# Designing a nanobody against PurS

The target was PurS, a small subunit of bacterial phosphoribosylformylglycinamidine synthase, an enzyme of purine biosynthesis.

Target sequence: MKAVVKIWLKNGVLDSQGKATYHTIRTMGYSDIVKDIKIDKLINIELNDIDKKTAIVKVDKMCQDMLVNTVIEDYSIDIV

Starting nanobody: DVQLVESGGGLVQPGGSLRLSCAASESRFSKHVMAWYRQGPGEQRELVAVITQRGTGYYADSVKGRFTISRDNAKNMVYLLMSNLRPEDTAVYYCNRGSDGPWGQGTQVTVSS

Predicted structure:
């Protein structure tokens, strides 16, 4: 089974990589169609086959303990 | 969060239905995995259902097809709709953020003829 964790910066936290990317794309001639660029993270986790409700709880613990900086980031978890 | 309040429990006959509610005071409620646990007399607390931030529910095999977990992020509420209740569903039901405390008072569900 596979868990997917999407991670993004909280509102009000500067996305310096996204901002730099956005500026560059605009100077390349895309300013008429690009309103914004944000850079998010995606973590793919291969799991042994376990009970799905338990998998969600364990992956959430991994996120809180290590995978996500919960001071500046939000996240979501899906089992695929 | 420290401010989770369970309600909706009661006495019900086998085959009956109840809807449990979990009220959260935390303004960032939508950012958390939420779960329902239960603890029967003399038993360990067990995970019954979990709901992801995006609203996908996952269930214990013993309740699959009978229980539905849902959330209303605008109201900071999590629900557990229980149908076709059985005597073995008798327990105190708790909601929580994932598996970490603190635990609330819970709400008693008693299924008895």
């Amino acid at each position: 089974m596979k868990a997917v964790v999407k991670i993004w910066l909280k509102n009000g936290v500067l996305d310096s990589q996204g901002k730099a990317t956005y500026h560059t794309i605009r100077t390349m001639g895309y300013s008429d169609i690009v309103k914004d660029i944000k850079i998010d993270k995606l973590i793919n986790i291969e799991l042994n086959d376990i009970d799905k409700k338990t998998a969600i709880v364990k992956v959430d613990k991994m996120c809180q303990d290590m995978l996500v900086n919960t001071v500046i980031e939000d996240y979501s978890i899906d089992i695929v | 969060d420290v401010q989770l309040v369970e309600s909706g429990g009661g006495l019900v006959q086998p085959g009956g239905s109840l809807r449990l509610s979990c009220a959260a005071s935390e303004s960032r409620f939508s950012k958390h995995v939420m779960a329902w646990y239960r603890q029967g007399p003399g038993e360990q607390r067990e995970l019954v259902a979990v709901i992801t931030q995006r609203g996908t529910g996952y269930y214990a095999d013993s309740v699959k097809g009978r229980f539905t977990i849902s959330r209303d992020n605008a109201k900071n509420m999590v629900y557990l709709l229980m149908s076709n209740l059985r005597p073995e569903d008798t327990a105190v039901y708790y909601c929580n953020r994932g598996s970490d405390g603190p635990w609330g008072q819970g709400t008693q569900v008693t299924v008895s003829s």

The site comprised a target helix running from Lys52 through Gln64, a strand from Asp74 to Ile79, and the loop residues Lys10 and Asp51. Residues are numbered sequentially along each chain, not by an antibody scheme. All structures and all gains, losses and ties described here were computed, not measured. Every mutation was made in the nanobody, and each mutant was compared with its parent, the best design up to that point.

## Mutant 1

This mutant had phenylalanine in place of Lys31, alanine in place of Val50 and valine in place of Thr52. Lys31 had formed a salt bridge with target Asp74, Val50 had rested against target Lys53, Ile56 and Val57, and Thr52 against target Ile56.

Predicted binding was much weaker, and no reliable complex emerged. Losing a charge pair or nonpolar bulk could have been responsible.

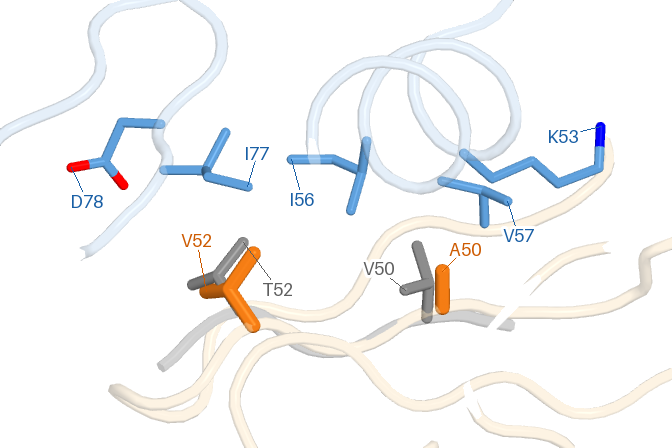
Alanine in place of Val50 and valine in place of Thr52 near target Lys53, Ile56 and Val57, with old side chains gray, new ones orange and target residues blue. These views use one predicted model apiece and draw its polar contacts as dashes; a bond that most other predictions lack is treated as absent in the text.

## Mutant 2

Histidine in place of Lys31 accompanied serine in place of Val50, altering the partner of target Asp74 and a contact with the target helix.

Our calculations indicated that the pair disfavored complex formation, leaving the binding geometry uncertain. Histidine is mostly uncharged and serine is small and polar, so either might have been a poor substitute.

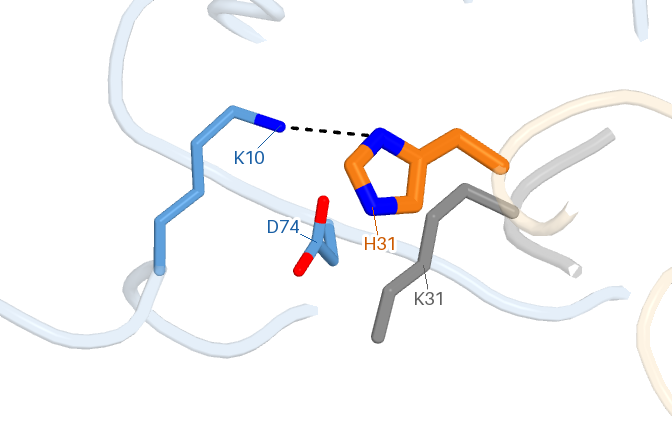
Histidine in place of Lys31, with target Lys10 and Asp74.

## Mutant 3

Glutamine was introduced in place of Thr56, a CDR2 residue with no consistent target contact.

Against the parent, this mutant likely won on binding, and it became the new parent. Gln56 made no consistent contact either, so the contacts did not explain the gain.

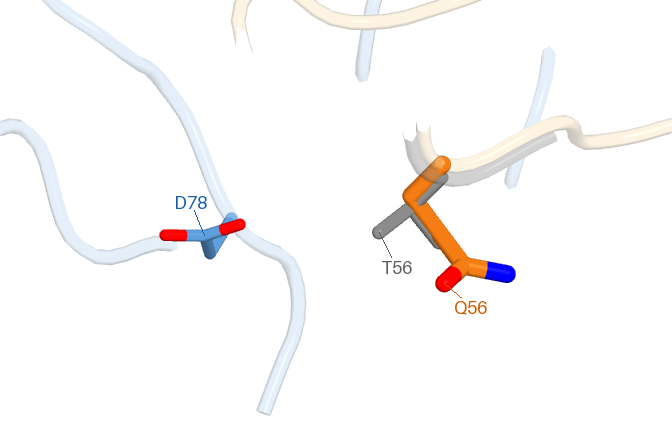
Glutamine in place of Thr56, with target Asp78.

## Mutant 4

The mutations were leucine in place of Lys31, tyrosine in place of Val33 and leucine in place of Arg54. Lys31 and Arg54 had formed salt bridges with target Asp74 and Asp78, respectively, while Val33 had touched target Ile56 and Asp60.

Binding was predicted to be far weaker, with no dependable arrangement of the two proteins. Removing both positive charges facing the acidic strand was a plausible cause, as was crowding by tyrosine.

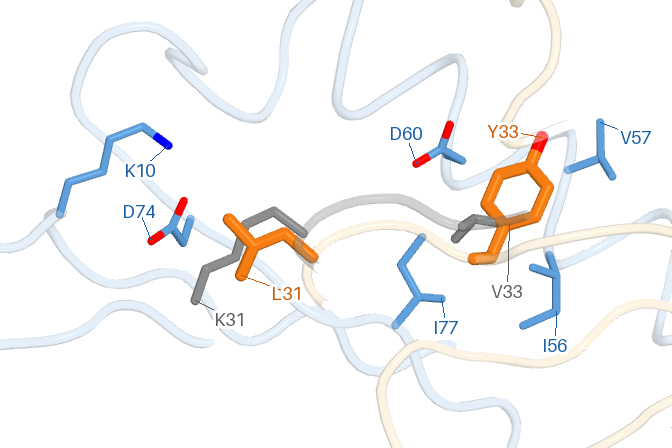
Tyrosine in place of Val33 and leucine in place of Lys31, with target residues including Ile56, Asp60 and Asp74.

## Mutant 5

Alanine was placed at position 57 in place of glycine, which had made no lasting target contact.

The calculations indicated that this was roughly neutral toward complex formation, and the parent was retained. Ala57 also stayed clear of the target, although neighboring Gln56 now touched target Asp78.

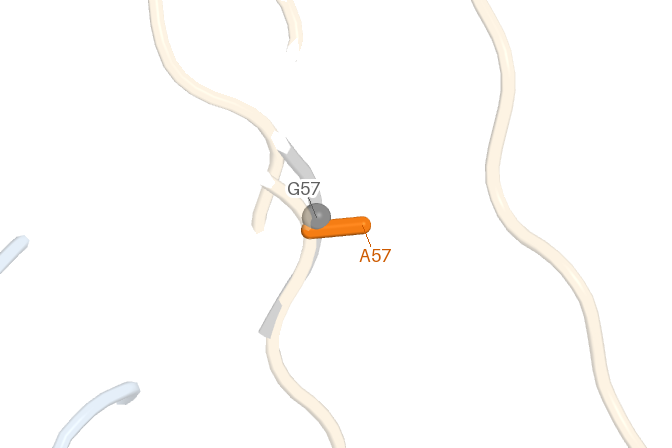
Alanine in place of Gly57, with no target residue near enough to draw.

## Mutant 6

This mutant combined glutamate in place of Arg28, glycine in place of Val33 and histidine in place of Tyr58. Arg28 had paired with target Asp74 near target Lys10. Val33 had touched the helix, and Tyr58 had covered target Lys52, Lys53, Ile56 and Ile79.

Against the parent, the combination likely lost heavily on binding, and it could not be placed confidently on the target. Charge reversal and reduced packing may both have contributed.

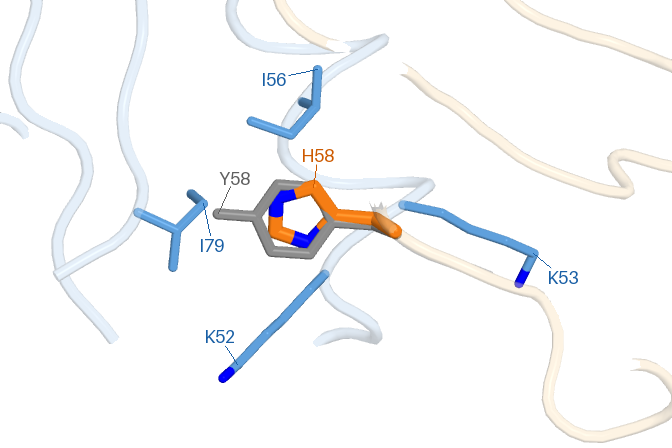
Histidine in place of Tyr58, overlaid on the parent's pose, with target Lys52, Lys53, Ile56 and Ile79.

## Mutant 7

Aspartate in place of Tyr58 was paired with valine in place of Gly98. The tyrosine had lain across target Lys52, Lys53, Ile56 and Ile79, whereas the CDR3 glycine had only grazed target Val57.

Predicted binding was stronger, and both mutations were carried forward. Asp58 hydrogen-bonded to the backbone of target Lys52 and Lys53, despite the like charge of target Asp51 nearby. A carboxylate suits the start of a helix, where backbone NH groups are exposed.

Val98 packed against target Val57. Gln56 now touched target Lys52 and Asp78 and hydrogen-bonded to the backbone of target Ile79, while framework Leu47 and Ala60 lost their contacts. Neither mutation could be credited alone.

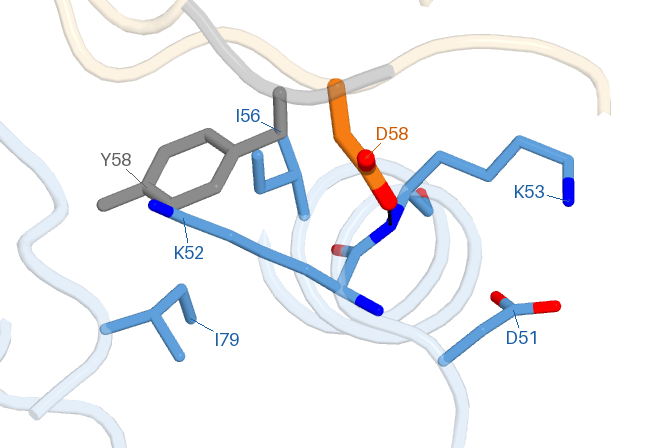
Aspartate in place of Tyr58, with target Asp51, Lys52, Lys53, Ile56 and Ile79.

## Mutant 8

Arginine was introduced in place of Asp58, which had bonded to the backbone at the start of the target helix.

Our calculations indicated that this strongly disfavored complex formation, and they yielded no trustworthy pose. Arginine probably met repulsion from target Lys52 and Lys53 and could not accept the backbone hydrogen bonds.

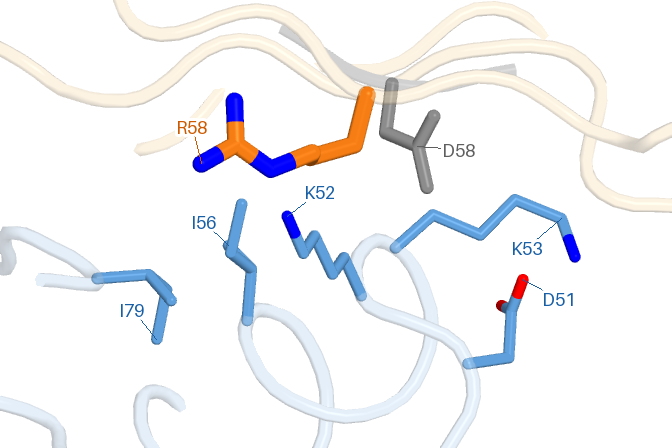
Arginine in place of Asp58, with target Asp51, Lys52, Lys53 and Ile56.

## Mutant 9

This mutant had leucine in place of Phe29, arginine in place of Lys31 and glycine in place of Asp100. In the parent, Lys31 had touched target Asp74 without a salt bridge, and the other two had made no persistent contact.

The mutant likely beat its parent on binding, and all three mutations were kept. Arg31 formed a salt bridge with target Asp74, although it lay near the positive target Lys10. Leu29 and Gly100 stayed off the target. The bridge was the most apparent explanation, but indirect effects of the other two remained possible.

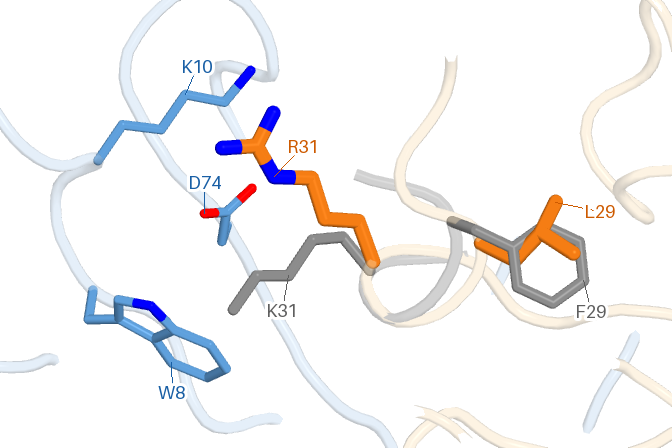
Arginine in place of Lys31 and leucine in place of Phe29, with target Trp8, Lys10 and Asp74.

## Mutant 10

Valine was tested in place of Gln53, which had touched target Ser76 and hydrogen-bonded to the backbone of target Tyr75 and Ile77.

Binding was computed to be much weaker, with no well-defined complex. Valine's side chain cannot form hydrogen bonds, so it presumably left the strand's backbone groups without a partner.

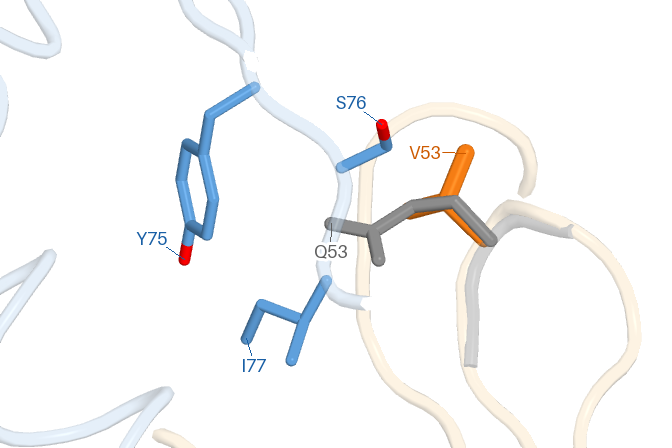
Valine in place of Gln53, with target Tyr75, Ser76 and Ile77.

## Mutant 11

Serine in place of Asp58 accompanied lysine in place of Tyr59. The aspartate had bonded to both target Lys52 and Lys53, and the tyrosine had only brushed the latter.

The calculations indicated that these mutations disfavored complex formation. Ser58 kept only the backbone bond to target Lys53, Lys59 remained peripheral, and Gln56 left target Asp78. Leu47 and Thr52 gained contacts, but a more positive surface facing two target lysines may have outweighed them.

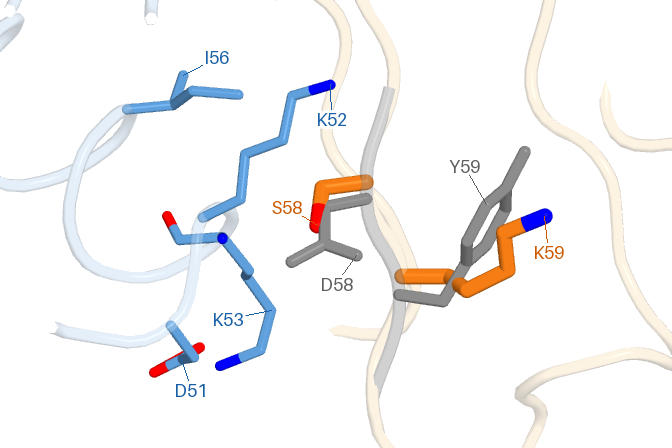
Serine in place of Asp58 and lysine in place of Tyr59, with target Asp51, Lys52, Lys53 and Ile56.

## Mutant 12

Serine was introduced in place of Gly57, which now lay just within reach of target Lys52.

Against the parent, serine likely tied on binding and was not adopted. Its contact was equally marginal. As with alanine, a small side chain here seemed to offer the target little.

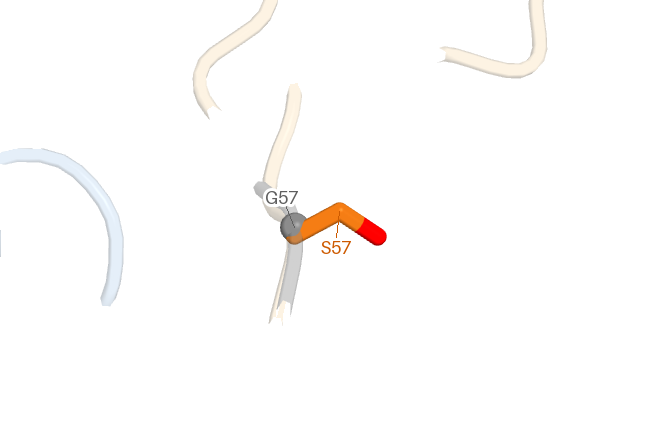
Serine in place of Gly57, with no target residue close enough to show.

## Mutant 13

This mutant had tryptophan in place of Asp58, the hydrogen-bond partner of the target Lys52 and Lys53 backbone.

Predicted binding was far weaker. Trp58 lay against both lysines without those bonds. Despite some new contacts elsewhere, Val50 lost target Lys53 and Ile56, and Arg54 lost its salt bridge with target Asp78. The large, uncharged ring appeared to have shifted CDR2.

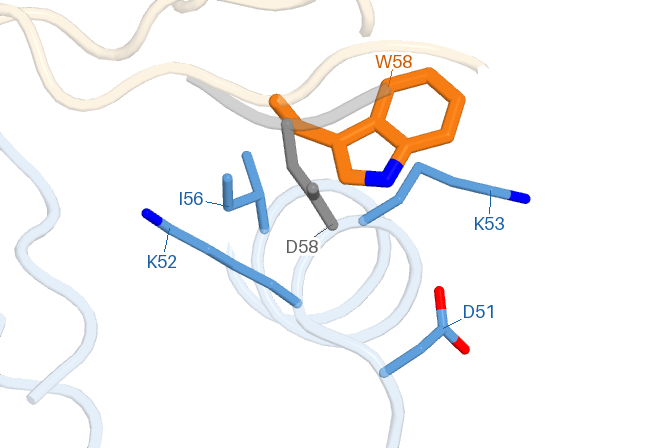
Tryptophan in place of Asp58, with target Asp51, Lys52, Lys53 and Ile56.

## Mutant 14

Serine in place of Thr52 was combined with isoleucine in place of Val98. The original residues had packed against target Ile56 and Val57, respectively.

Our calculations indicated that the pair greatly disfavored complex formation. Ser52 lost target Ile56 and only skimmed target Ile77. Ile98 kept target Val57 and reached target Asp60, and Val33, Leu47 and Arg54 gained contacts. Threonine's missing methyl group may have mattered, but the contacts did not readily explain so large a loss.

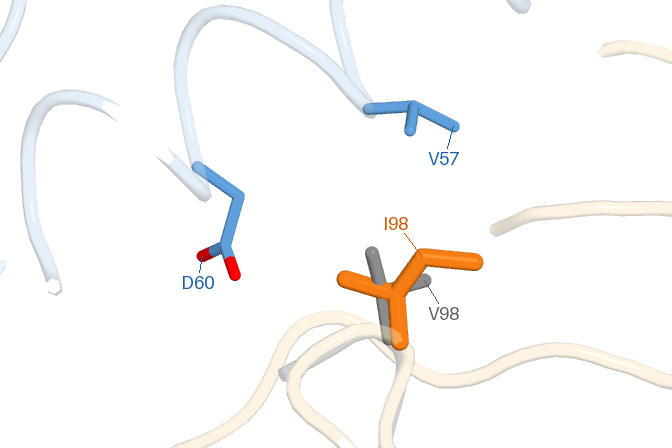
Isoleucine in place of Val98, with target Val57 and Asp60.

## Mutant 15

Methionine was introduced in place of Arg31, which had formed a salt bridge with target Asp74 close to target Lys10.

Against the parent, methionine likely lost on binding by a wide margin. It still touched target Asp74, but without a charge. This single mutation suggested that the salt bridge was worth more than any relief of repulsion from target Lys10.

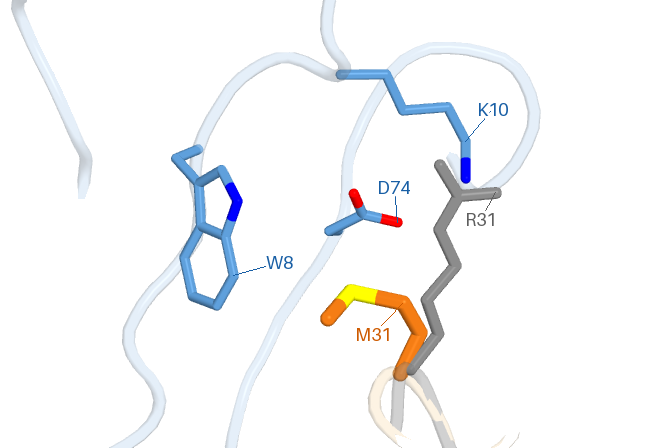
Methionine in place of Arg31, with target Trp8, Lys10 and Asp74.

## Mutant 16

The mutations were aspartate in place of Thr52, threonine in place of Arg54 and glutamate in place of Asp58. The original residues had engaged target Ile56, target Ser76 and Asp78, and the start of the target helix, respectively.

Binding was expected to be much weaker, and no credible pose was found. Placing a charge beside nonpolar target Ile56 and removing the salt bridge to target Asp78 were both plausible causes.

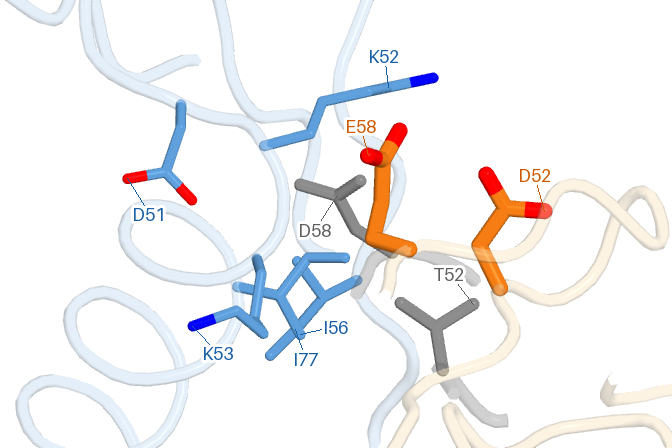
Glutamate in place of Asp58 and aspartate in place of Thr52, with target Lys52, Lys53, Ile56 and Ile77.

## Mutant 17

Asparagine in place of Asp58 accompanied tryptophan in place of Ser99. Asp58 had met target Lys52 and Lys53, while Ser99 had touched target Gln64 farther along the helix.

The calculations indicated that complex formation was strongly disfavored, and the geometry remained unresolved. Either the lost negative charge or the bulk of tryptophan could have been responsible.

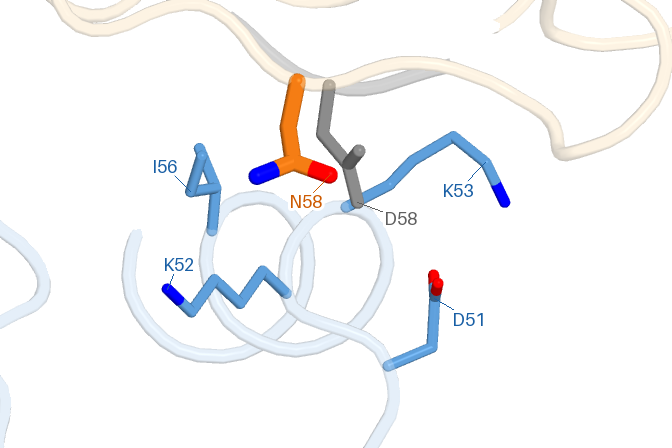
Asparagine in place of Asp58, with target Asp51, Lys52, Lys53 and Ile56.

## Mutant 18

Glutamate alone was introduced in place of Asp58, lengthening the side chain that had bonded to the backbone of target Lys52 and Lys53.

This mutant likely tied with the parent on binding, and the parent was kept. Glu58 packed against target Lys52, Lys53 and Ile56 without the backbone bonds. Leu47 and Thr52 gained contacts, while Gln56 lost two. The tie suggested that negative charge mattered more here than those particular bonds, and that the loss in mutant 16 arose mainly from its other mutations.

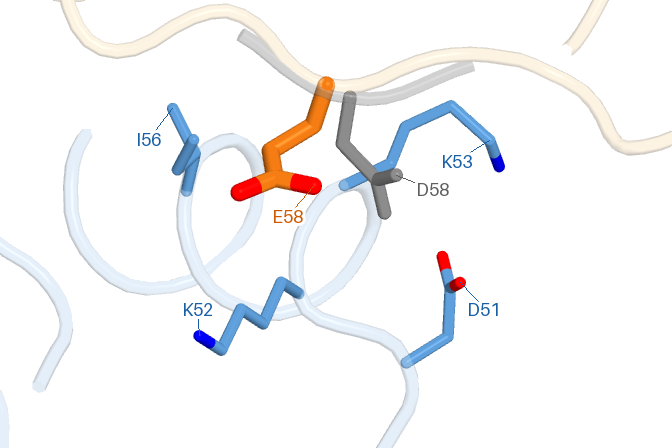
Glutamate in place of Asp58, with target Asp51, Lys52, Lys53 and Ile56.

## The resulting design

Mutant 9 was the best design overall. It carried Leu29, Arg31, Gln56, Asp58, Val98 and Gly100, had a confidently modelled interface, and was predicted to bind far better than the starting nanobody.

Final sequence: DVQLVESGGGLVQPGGSLRLSCAASESRLSRHVMAWYRQGPGEQRELVAVITQRGQGDYADSVKGRFTISRDNAKNMVYLLMSNLRPEDTAVYYCNRVSGGPWGQGTQVTVSS

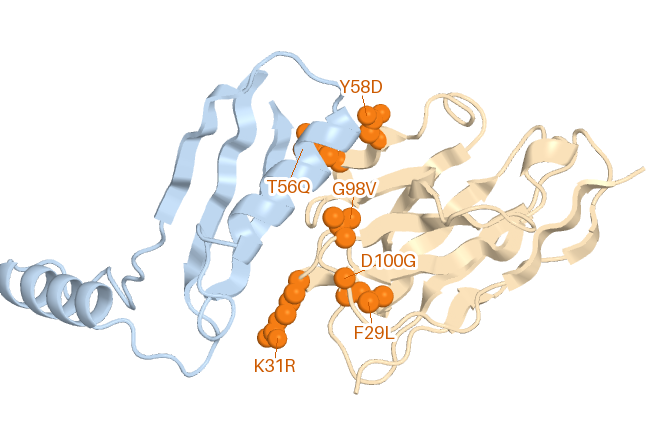
The final complex, with the target pale blue, the nanobody pale orange and side chains that differ from the start as orange spheres.

## What the predictions favored

Along the target strand, the predictions favored positive and hydrogen-bonding side chains. Nanobody Arg31 paired with target Asp74, and Gln53 bonded to the backbone of target Tyr75 and Ile77; a nonpolar replacement at either was very costly. Arg54 paired with target Asp78 and Gln56 bonded to the backbone of target Ile79, although Arg54 was never replaced alone.

At the start of the target helix, beside its Lys52 and Lys53, the predictions favored aspartate or glutamate at nanobody position 58 and disfavored arginine and tryptophan. Farther along, compact residues fitted: Val50 and Thr52 on target Ile56, Val98 on target Val57, Val33 on target Asp60 and Ser99 on target Gln64. These were changed only in combinations, so their individual requirements were less certain. Position 57 tolerated glycine, alanine or serine.

The changes to avoid were removing positive charge opposite the strand's aspartates, giving up Gln53's backbone bonds, and placing positive charge or a very large ring against the helix's two lysines.